# Minibinder variants against an ArpU family transcriptional regulator

The starting design is a helical minibinder of 65 residues that lays its first and third helices against an ArpU family transcriptional regulator from the Terrabacteria group.

Target sequence, possibly a single domain of the protein: MELFPTANRSDMQLARSLLNRYTRMRKTVDSLSARNAIGEKERLVMEEYRRKTEAVEMAVSLIMDDNVRRVMEFRFIRGNTRWGTVSRFSSITDRSVDRRIVRGVESVAETLKLIGLI

Starting design: SSRELARRIIAAMKKFYRLHVKRGAPGASYRNYKAHIEQAERAAAQGDIRRVVAVFRDFAQKVLV

Predicted structure:
């Protein structure tokens, strides 16, 4: 009996895309929300990116394995490179960092699917 | 663990509520945040993780979709 839906290959690809774009989307929201006035197209983009960034933040926060969640937060929410992440988590191997990211992407995809974003 | 998952869900809902209260929550869907959080807290107190997840799904779908 499953609490969350199973993520298929397409779900994983969509989740990875959103995670990779998170920092750019977050910066776009911050920039547009700081302006006194924006056009309709800019408002629609800001609202879309706000929904997506908030959903990604929620999904990462729900990763139950603390070690996986910390890697995912550093890599995607704080916007660090894979190499920077491997260096930060130097007590484990590069392969272990990559495996944690794979598990984190799966967890994110399950949550995003649950809430209907993907 | 189910208890830890419930705690994280409720924390996520509360964080989202705080952010949107600060912005002057737009639209009617945000007026139900407090009710959803209370429902999730009651379900968690009863150990009913499935209900916590269902409340979370309904909350997120109404807010993010």
């Amino acid at each position: 009996m499953e609490l969350f839906p199973t993520a298929n290959r397409s779900d994983m690809q969509l989740a990875r895309s959103l995670l990779n774009r998170y920092t750019r989307m977050r910066k776009t929201v911050d920039s547009l929300s700081a302006r006194n006035a924006i056009g309709e197209k800019e408002r629609l983009v800001m609202e879309e990116y706000r929904r997506k960034t908030e959903a990604v933040e929620m999904a990462v926060s729900l990763i139950m394995d603390d070690n996986v969640r910390r890697v995912m937060e550093f890599r995607f929410i704080r916007g660090n490179t894979r190499w920077g992440t491997v260096s930060r988590f130097s007590s484990i191997t590069d392969r272990s960092v990559d495996r944690r990211i794979v598990r984190g992407v799966e967890s994110v995809a399950e949550t995003l699917k649950l809430i209907g974003l993907i | 663990s189910s208890r830890e998952l419930a705690r994280r869900i409720i924390a996520a809902m509360k964080k989202f509520y705080r952010l949107h209260v600060k912005r002057g929550a737009p639209g009617a869907s945000y007026r139900n945040y407090k009710a959803h959080i209370e429902q999730a807290e009651r379900a968690a107190a009863q150990g009913d993780i499935r209900r916590v997840v269902a409340v979370f799904r309904d909350f997120a779908q109404k807010v993010l979709v």

Binder helix 1 runs from target F4, L62 and M64 past M58 to the charged target residues R50 and E54. Helix 3 covers the target's N-terminal M1, L3 and F4, continues over L114 and I115, and reaches A55.

All structures and changes in binding here come from computation, not measurement. Each round mutates the best design so far, called the incumbent.

## Round 1: F16L/R23H

In binder helix 1, F16 rests on target E54 and M58, while R23 forms a salt bridge with E54 and lies against the target's positively charged R50. According to the prediction, F16L/R23H binds better than the starting design and becomes the incumbent.

L16 only grazes its partners, and H23 stays against target R50 without the salt bridge. Binder L19 and L64 gain contacts with target E54 and R51 respectively, R8 hydrogen-bonds to the backbone of target S61, and binder R50 leaves target M1. Smaller side chains may let the helices settle differently, but neither mutation can be credited alone.

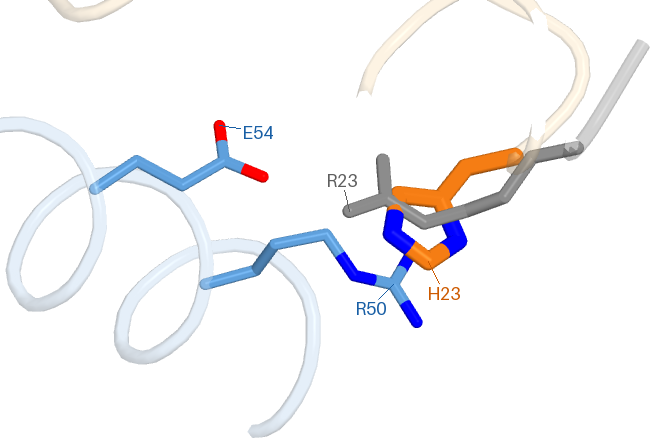
R23H beside target R50 and E54, with the old side chain in gray, the new one in orange and target residues in blue. Dashes in these pictures mark polar contacts in a single prediction; the description keeps to bonds found in a majority of the models.

## Round 2: E4W/Q61L

Binder E4, early in helix 1, touches target M64, and Q61 in helix 3 brushes target I115. As modelled, E4W/Q61L is probably a worse binder, so the incumbent stays.

W4 reaches target I63 as well as M64, while L61 adds nothing. Binder L5 and R8 both lose M64, and R8 loses its salt bridge to target D66. The bulky indole may be displacing its neighbors from the target.

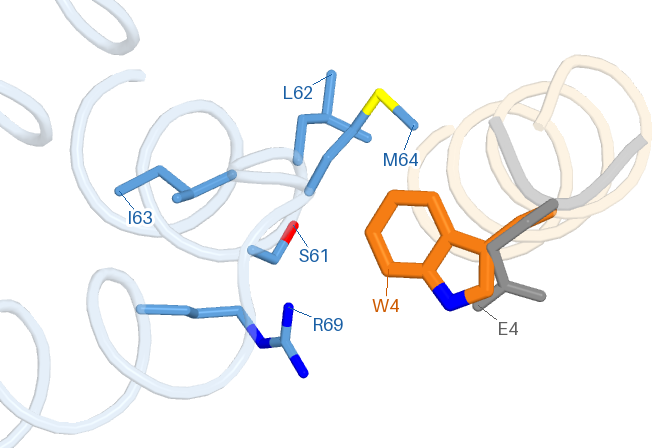
E4W with target S61, L62, I63, M64 and R69.

## Round 3: F56I/V65T

Binder F56 in helix 3 sits among target M58, L62, L114 and I115, and the terminal V65 lies on target G116 and L117. F56I/V65T is expected to show far weaker binding than the incumbent and is dropped.

I56 keeps only M58, T65 makes glancing contacts, and binder L64 loses target R51, E54 and I115. A shorter, beta-branched side chain may fit the hydrophobic patch poorly, and polar threonine may loosen the binder's C-terminus. Their shares of the loss cannot be separated.

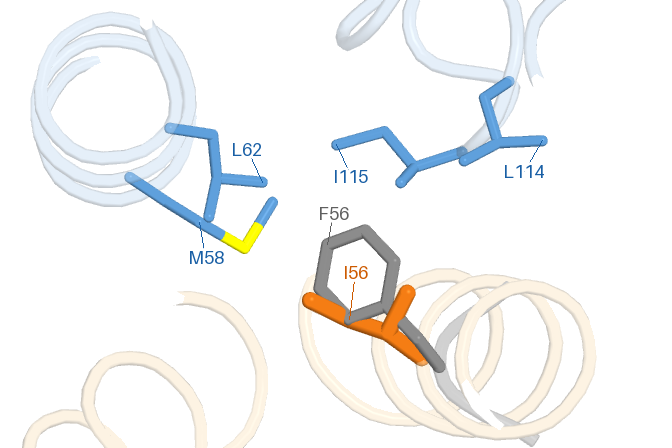
F56I with target M58, L62, L114 and I115.

## Round 4: R8W/R57M

Binder R8 in helix 1 touches target M64, pairs with D66, hydrogen-bonds to the S61 backbone and lies near the like-charged R69. R57 in helix 3 leans on target L114. Relative to the incumbent, R8W/R57M seems in the prediction to strongly disfavor complex formation, and it is set aside.

The variant cannot be placed reliably on the target, so there are no new contacts to interpret. One possibility is that rigid tryptophan does not fit the polar edge where flexible arginine lay, though R57M may contribute.

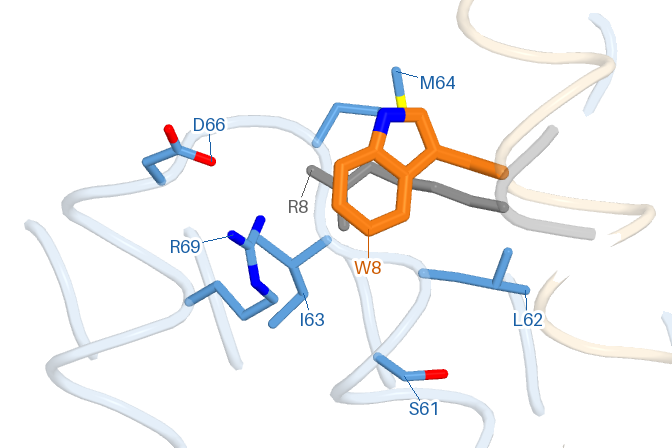
R8W with target S61, L62, I63, M64, D66 and R69.

## Round 5: L64Y/V65D

At the end of helix 3, binder L64 contacts target R51, E54, A55 and I115, while V65 covers target G116 and L117. The prediction has L64Y/V65D binding far worse than the incumbent, which is retained.

Y64 touches target R51, A55, I115 and L117. Its backbone hydrogen-bonds to R51, and it also bonds to the backbone of A55. D65 leaves the target's C-terminus and only skims R51. The cost of replacing a nonpolar contact with a carboxylate, or of accommodating tyrosine, plausibly outweighs the added hydrogen bonds.

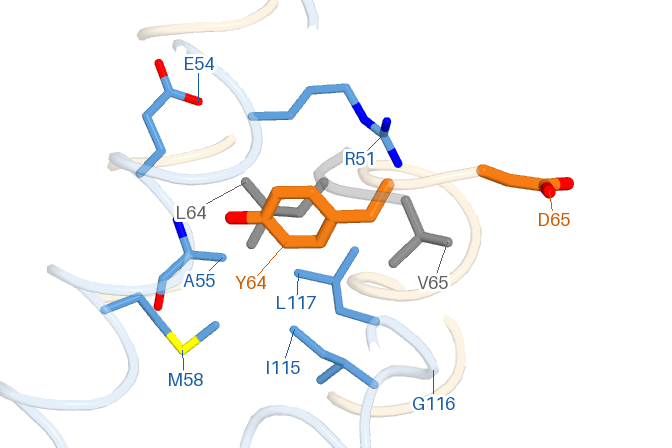
L64Y/V65D with target R51, E54, A55, M58, I115, G116 and L117.

## Round 6: H20Q/Y30L

Binder H20 in helix 1 has only marginal contact with target E54, and Y30 in helix 2 has no consistent target contact. H20Q/Y30L is computed to be a probable improvement in binding and becomes the incumbent.

Q20 and L30 engage the target no more than their predecessors did, but binder H23 gains a hydrogen bond to E54. The contacts explain little here, and an indirect effect on the binder's fold or seating is possible.

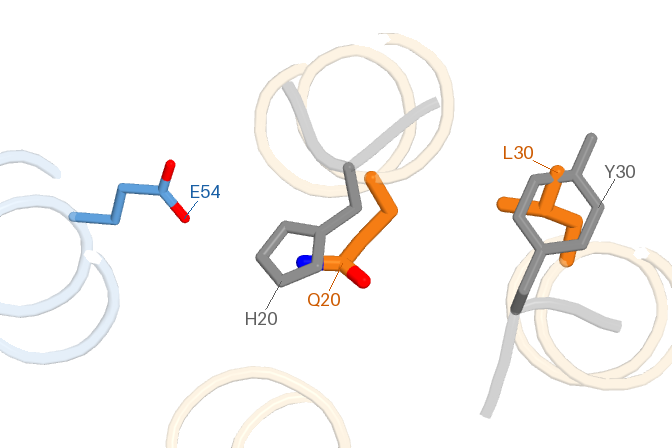
H20Q/Y30L with target E54.

## Round 7: I9W/Q61V

Binder I9 in helix 1 rests against target L62, and Q61 now lies on target I115. I9W/Q61V is predicted to show much weaker binding than the incumbent and is not kept.

W9 retains L62 and adds target F4, and V61 still touches I115. However, binder I49, V53 and F56 lose target L3, F4 and I115 respectively. The large ring probably takes up room that helix 3 needs to lie against the target.

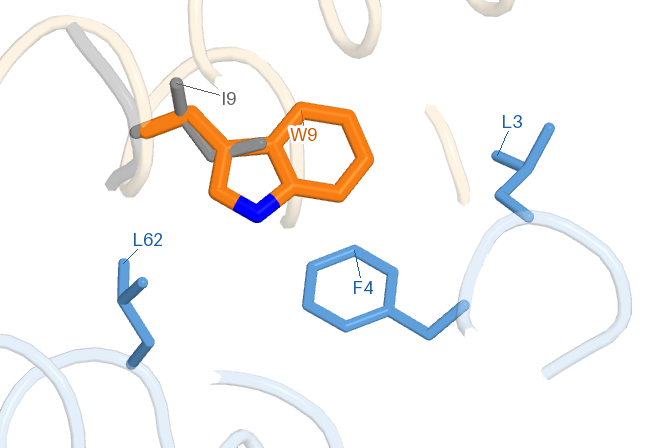
I9W with target L3, F4 and L62.

## Round 8: R8G/F56Q

Binder R8 contacts target M64 and D66, while F56 occupies the patch formed by target M58, L62, L114 and I115. Compared with the incumbent, R8G/F56Q appears in the model to heavily disfavor the complex, and it is discarded.

No dependable bound arrangement emerges. Glutamine's polar amide is likely a poor match for the hydrophobic patch, and glycine may also destabilize helix 1.

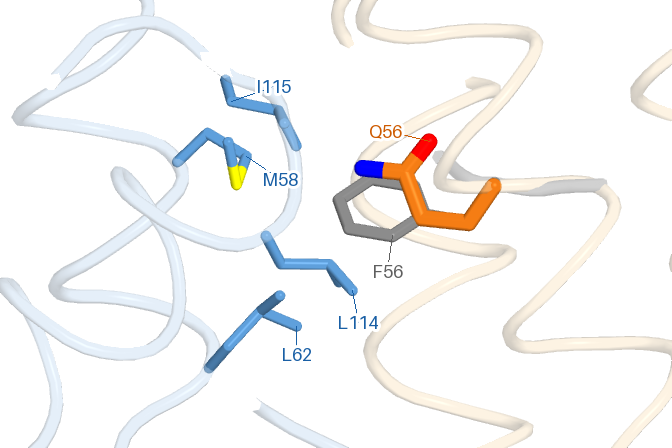
F56Q, with the variant laid onto the earlier design's pose, beside target M58, L62, L114 and I115.

## Round 9: Q20E/H23R

Binder Q20 grazes target E54, while H23 hydrogen-bonds to E54 and touches target R50. According to the prediction, Q20E/H23R binds about as well as the incumbent, which stays.

R23 restores the salt bridge to E54 but brings positive charge near target R50, and E20 brings negative charge near E54. Binder L64 also loses target R51. Attraction and repulsion may roughly cancel, and the result cautions against attributing round 1 solely to the removal of arginine.

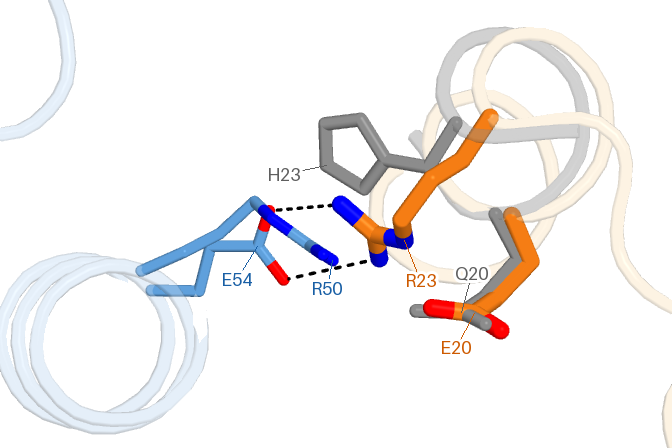
Q20E/H23R with target R50 and E54.

## Round 10: R50I/R57V

In helix 3, the binder's own R50 touches target M1, and R57 touches target L114. In the model, R50I/R57V is probably a neutral change, so the incumbent carries on.

I50 lightly brushes target M1 and L3, V57 keeps L114, and binder V53 loses target F4. Neither arginine had a salt bridge to the target, which may be why uncharged replacements serve about as well.

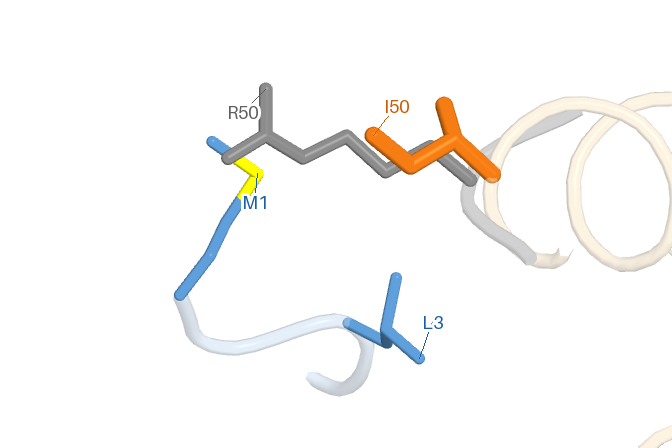
Binder R50I with target M1 and L3.

## Round 11: S2N/H23Y

Binder S2, at the start of helix 1, has no lasting target contact, whereas H23 meets target R50 and E54. S2N/H23Y is expected to show binding on par with the incumbent and is not adopted.

N2 just reaches target L3. Y23 lies against both R50 and E54 and preserves the hydrogen bond to E54. This site seems to have room for a larger ring without rewarding it.

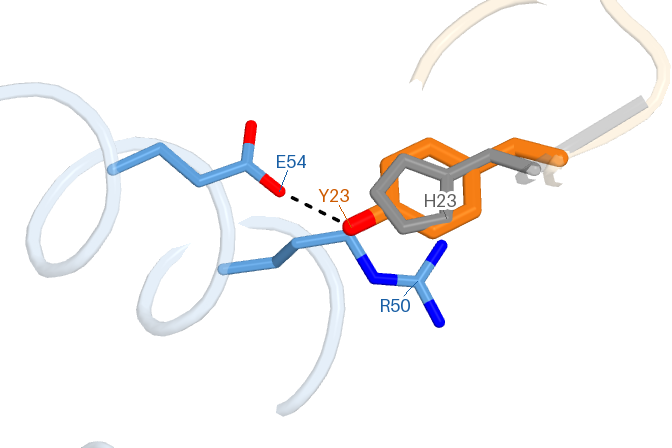
H23Y with target R50 and E54.

## Round 12: R8N/L19N

Binder R8 lies on target M64 and pairs with D66 near R69, while L19, further along helix 1, contacts target E54. Relative to the incumbent, R8N/L19N seems to leave predicted complex formation about unchanged, and the incumbent remains.

N8 only skims target L62 and M64, N19 adds a hydrogen bond to E54, and binder E4 now sits near the like-charged D66. The salt bridge appears dispensable, perhaps because R69 was offsetting it, although N19 could be compensating for its loss.

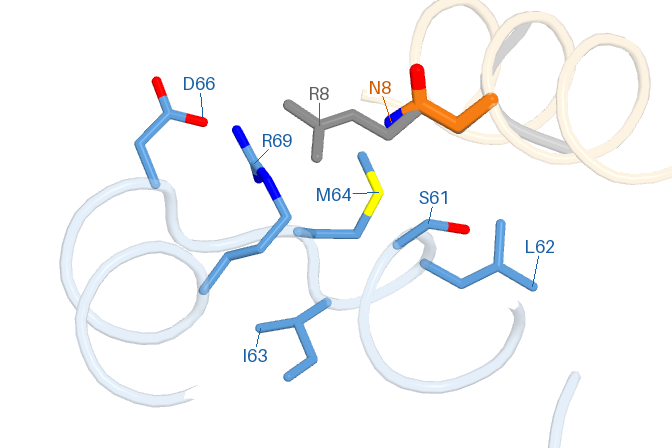
R8N with target S61, L62, I63, M64, D66 and R69.

## Round 13: F56D/A60S

Binder F56 contacts target M58, L62, L114 and I115, and A60, one helical turn later, also meets I115. The prediction is that F56D/A60S binds far worse than the incumbent, so it is dropped.

The model finds no convincing placement for this variant. Burying aspartate among nonpolar side chains would strip away its water without supplying a countercharge. That is a likely cause, with serine adding further polarity to the same face.

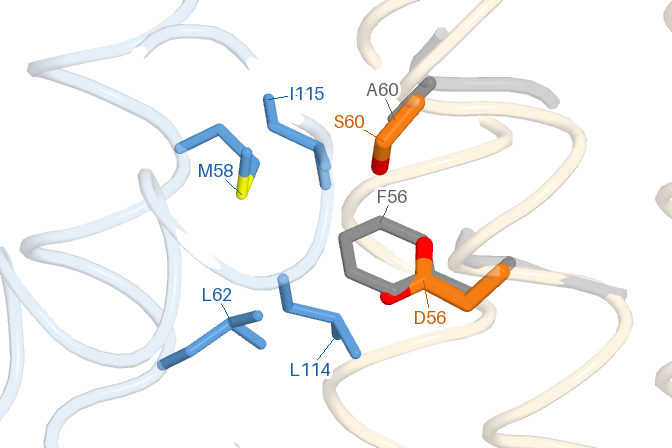
F56D/A60S, with the variant laid onto the earlier design's pose, beside target M58, L62, L114 and I115.

## Round 14: L5F/L64R

Binder L5 in helix 1 touches target M64, and L64 nestles among target R51, E54, A55 and I115. As computed, L5F/L64R is probably a much worse binder, and the incumbent holds.

F5 adds target F4, but binder I9 loses target L62. R64 retains only R51, a like charge, and binder V65 loses target L117. Repulsion and lost nonpolar contact plausibly loosen the end of helix 3, though crowding by F5 may matter too.

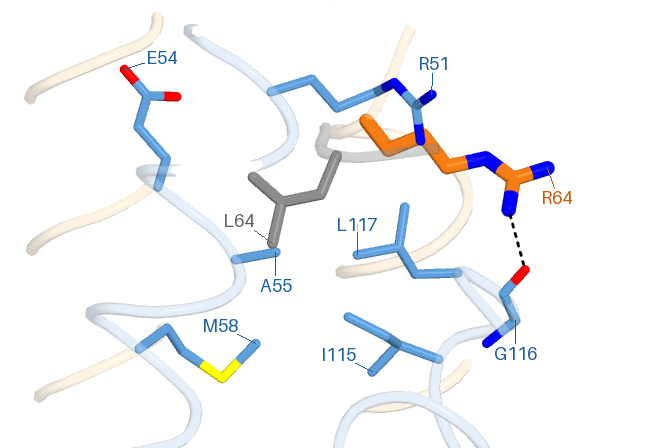
L64R with target R51, E54, A55, M58, I115, G116 and L117.

## Round 15: H23Q/R50I

Binder H23 touches target R50 and hydrogen-bonds to E54, while binder R50 rests on target M1. H23Q/R50I is predicted to show binding comparable to the incumbent's and is not carried forward.

Q23 reproduces both of histidine's interactions, and I50 makes faint contact with target L3. An amide apparently substitutes for the imidazole, and binder position 50 again looks permissive.

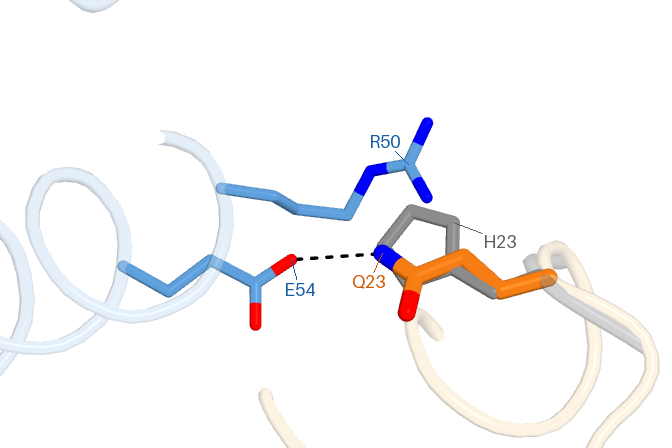
H23Q with target R50 and E54.

## Round 16: L19G/F56L

Binder L19 lies against target E54, and F56 against target M58, L62, L114 and I115. Set against the incumbent, L19G/F56L seems to leave modelled complex formation essentially unaffected, so the incumbent stays.

G19 has no stable target contact, and L56 only lightly touches M58, L62 and L114. Binder K15 gains a salt bridge to target E57, L16 settles on E54, H23 moves its hydrogen bond from E54 to target R50, and V53 loses target F4. Leucine may preserve enough hydrophobic character at position 56, or the new helix 1 contacts may offset a loss.

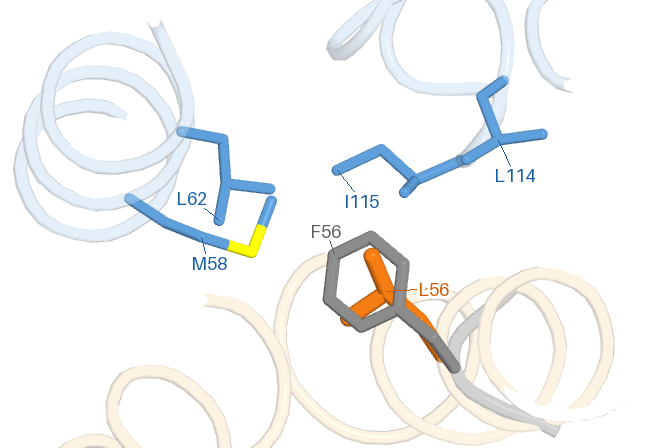
F56L with target M58, L62, L114 and I115.

## The highest-ranked design

The best design overall is F16L/H20Q/R23H/Y30L, which combines rounds 1 and 6. Its predicted binding is far better than that of the starting design, and its interface is modelled with confidence.

Final sequence: SSRELARRIIAAMKKLYRLQVKHGAPGASLRNYKAHIEQAERAAAQGDIRRVVAVFRDFAQKVLV

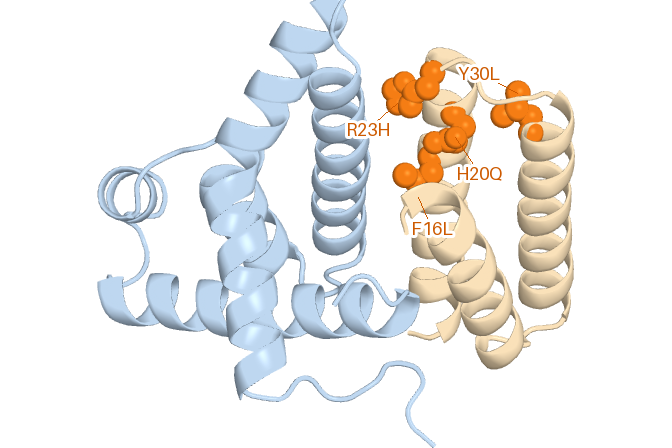
The whole final complex, with the target in pale blue, the binder in pale orange and side chains that differ from the start as orange spheres.

## What this target wants from a binder

The predictions favor a nonpolar face on helix 3, centered on binder position 56 against target M58, L62, L114 and I115 and flanked by binder I49, V53 and A60. Phenylalanine suits position 56, and leucine is tolerated alongside L19G, whereas variants carrying isoleucine, glutamine or aspartate fare far worse. Aliphatic side chains are also favored at binder positions 64 and 65, where every variant with a polar or charged replacement ranks far lower. Because mutations come in pairs, these assignments remain inferences.

On helix 1, the predictions favor keeping L5 and I9 against target M64 and L62. Large aromatics at binder positions 4, 5, 8 and 9 are best avoided, since those variants lose either existing contacts or a reliable placement. Near target R50 and E54, binder position 23 accepts several side chains that can hydrogen-bond: histidine, glutamine, tyrosine and, alongside Q20E, arginine. The top design combines H23 with L16, Q20 and L30, whose separate contributions are unresolved.

Binder positions 8, 50 and 57 do not appear to require arginine. Overall, the predictions favor preserving the hydrophobic fit of both helices over adding bulk or salt bridges around it.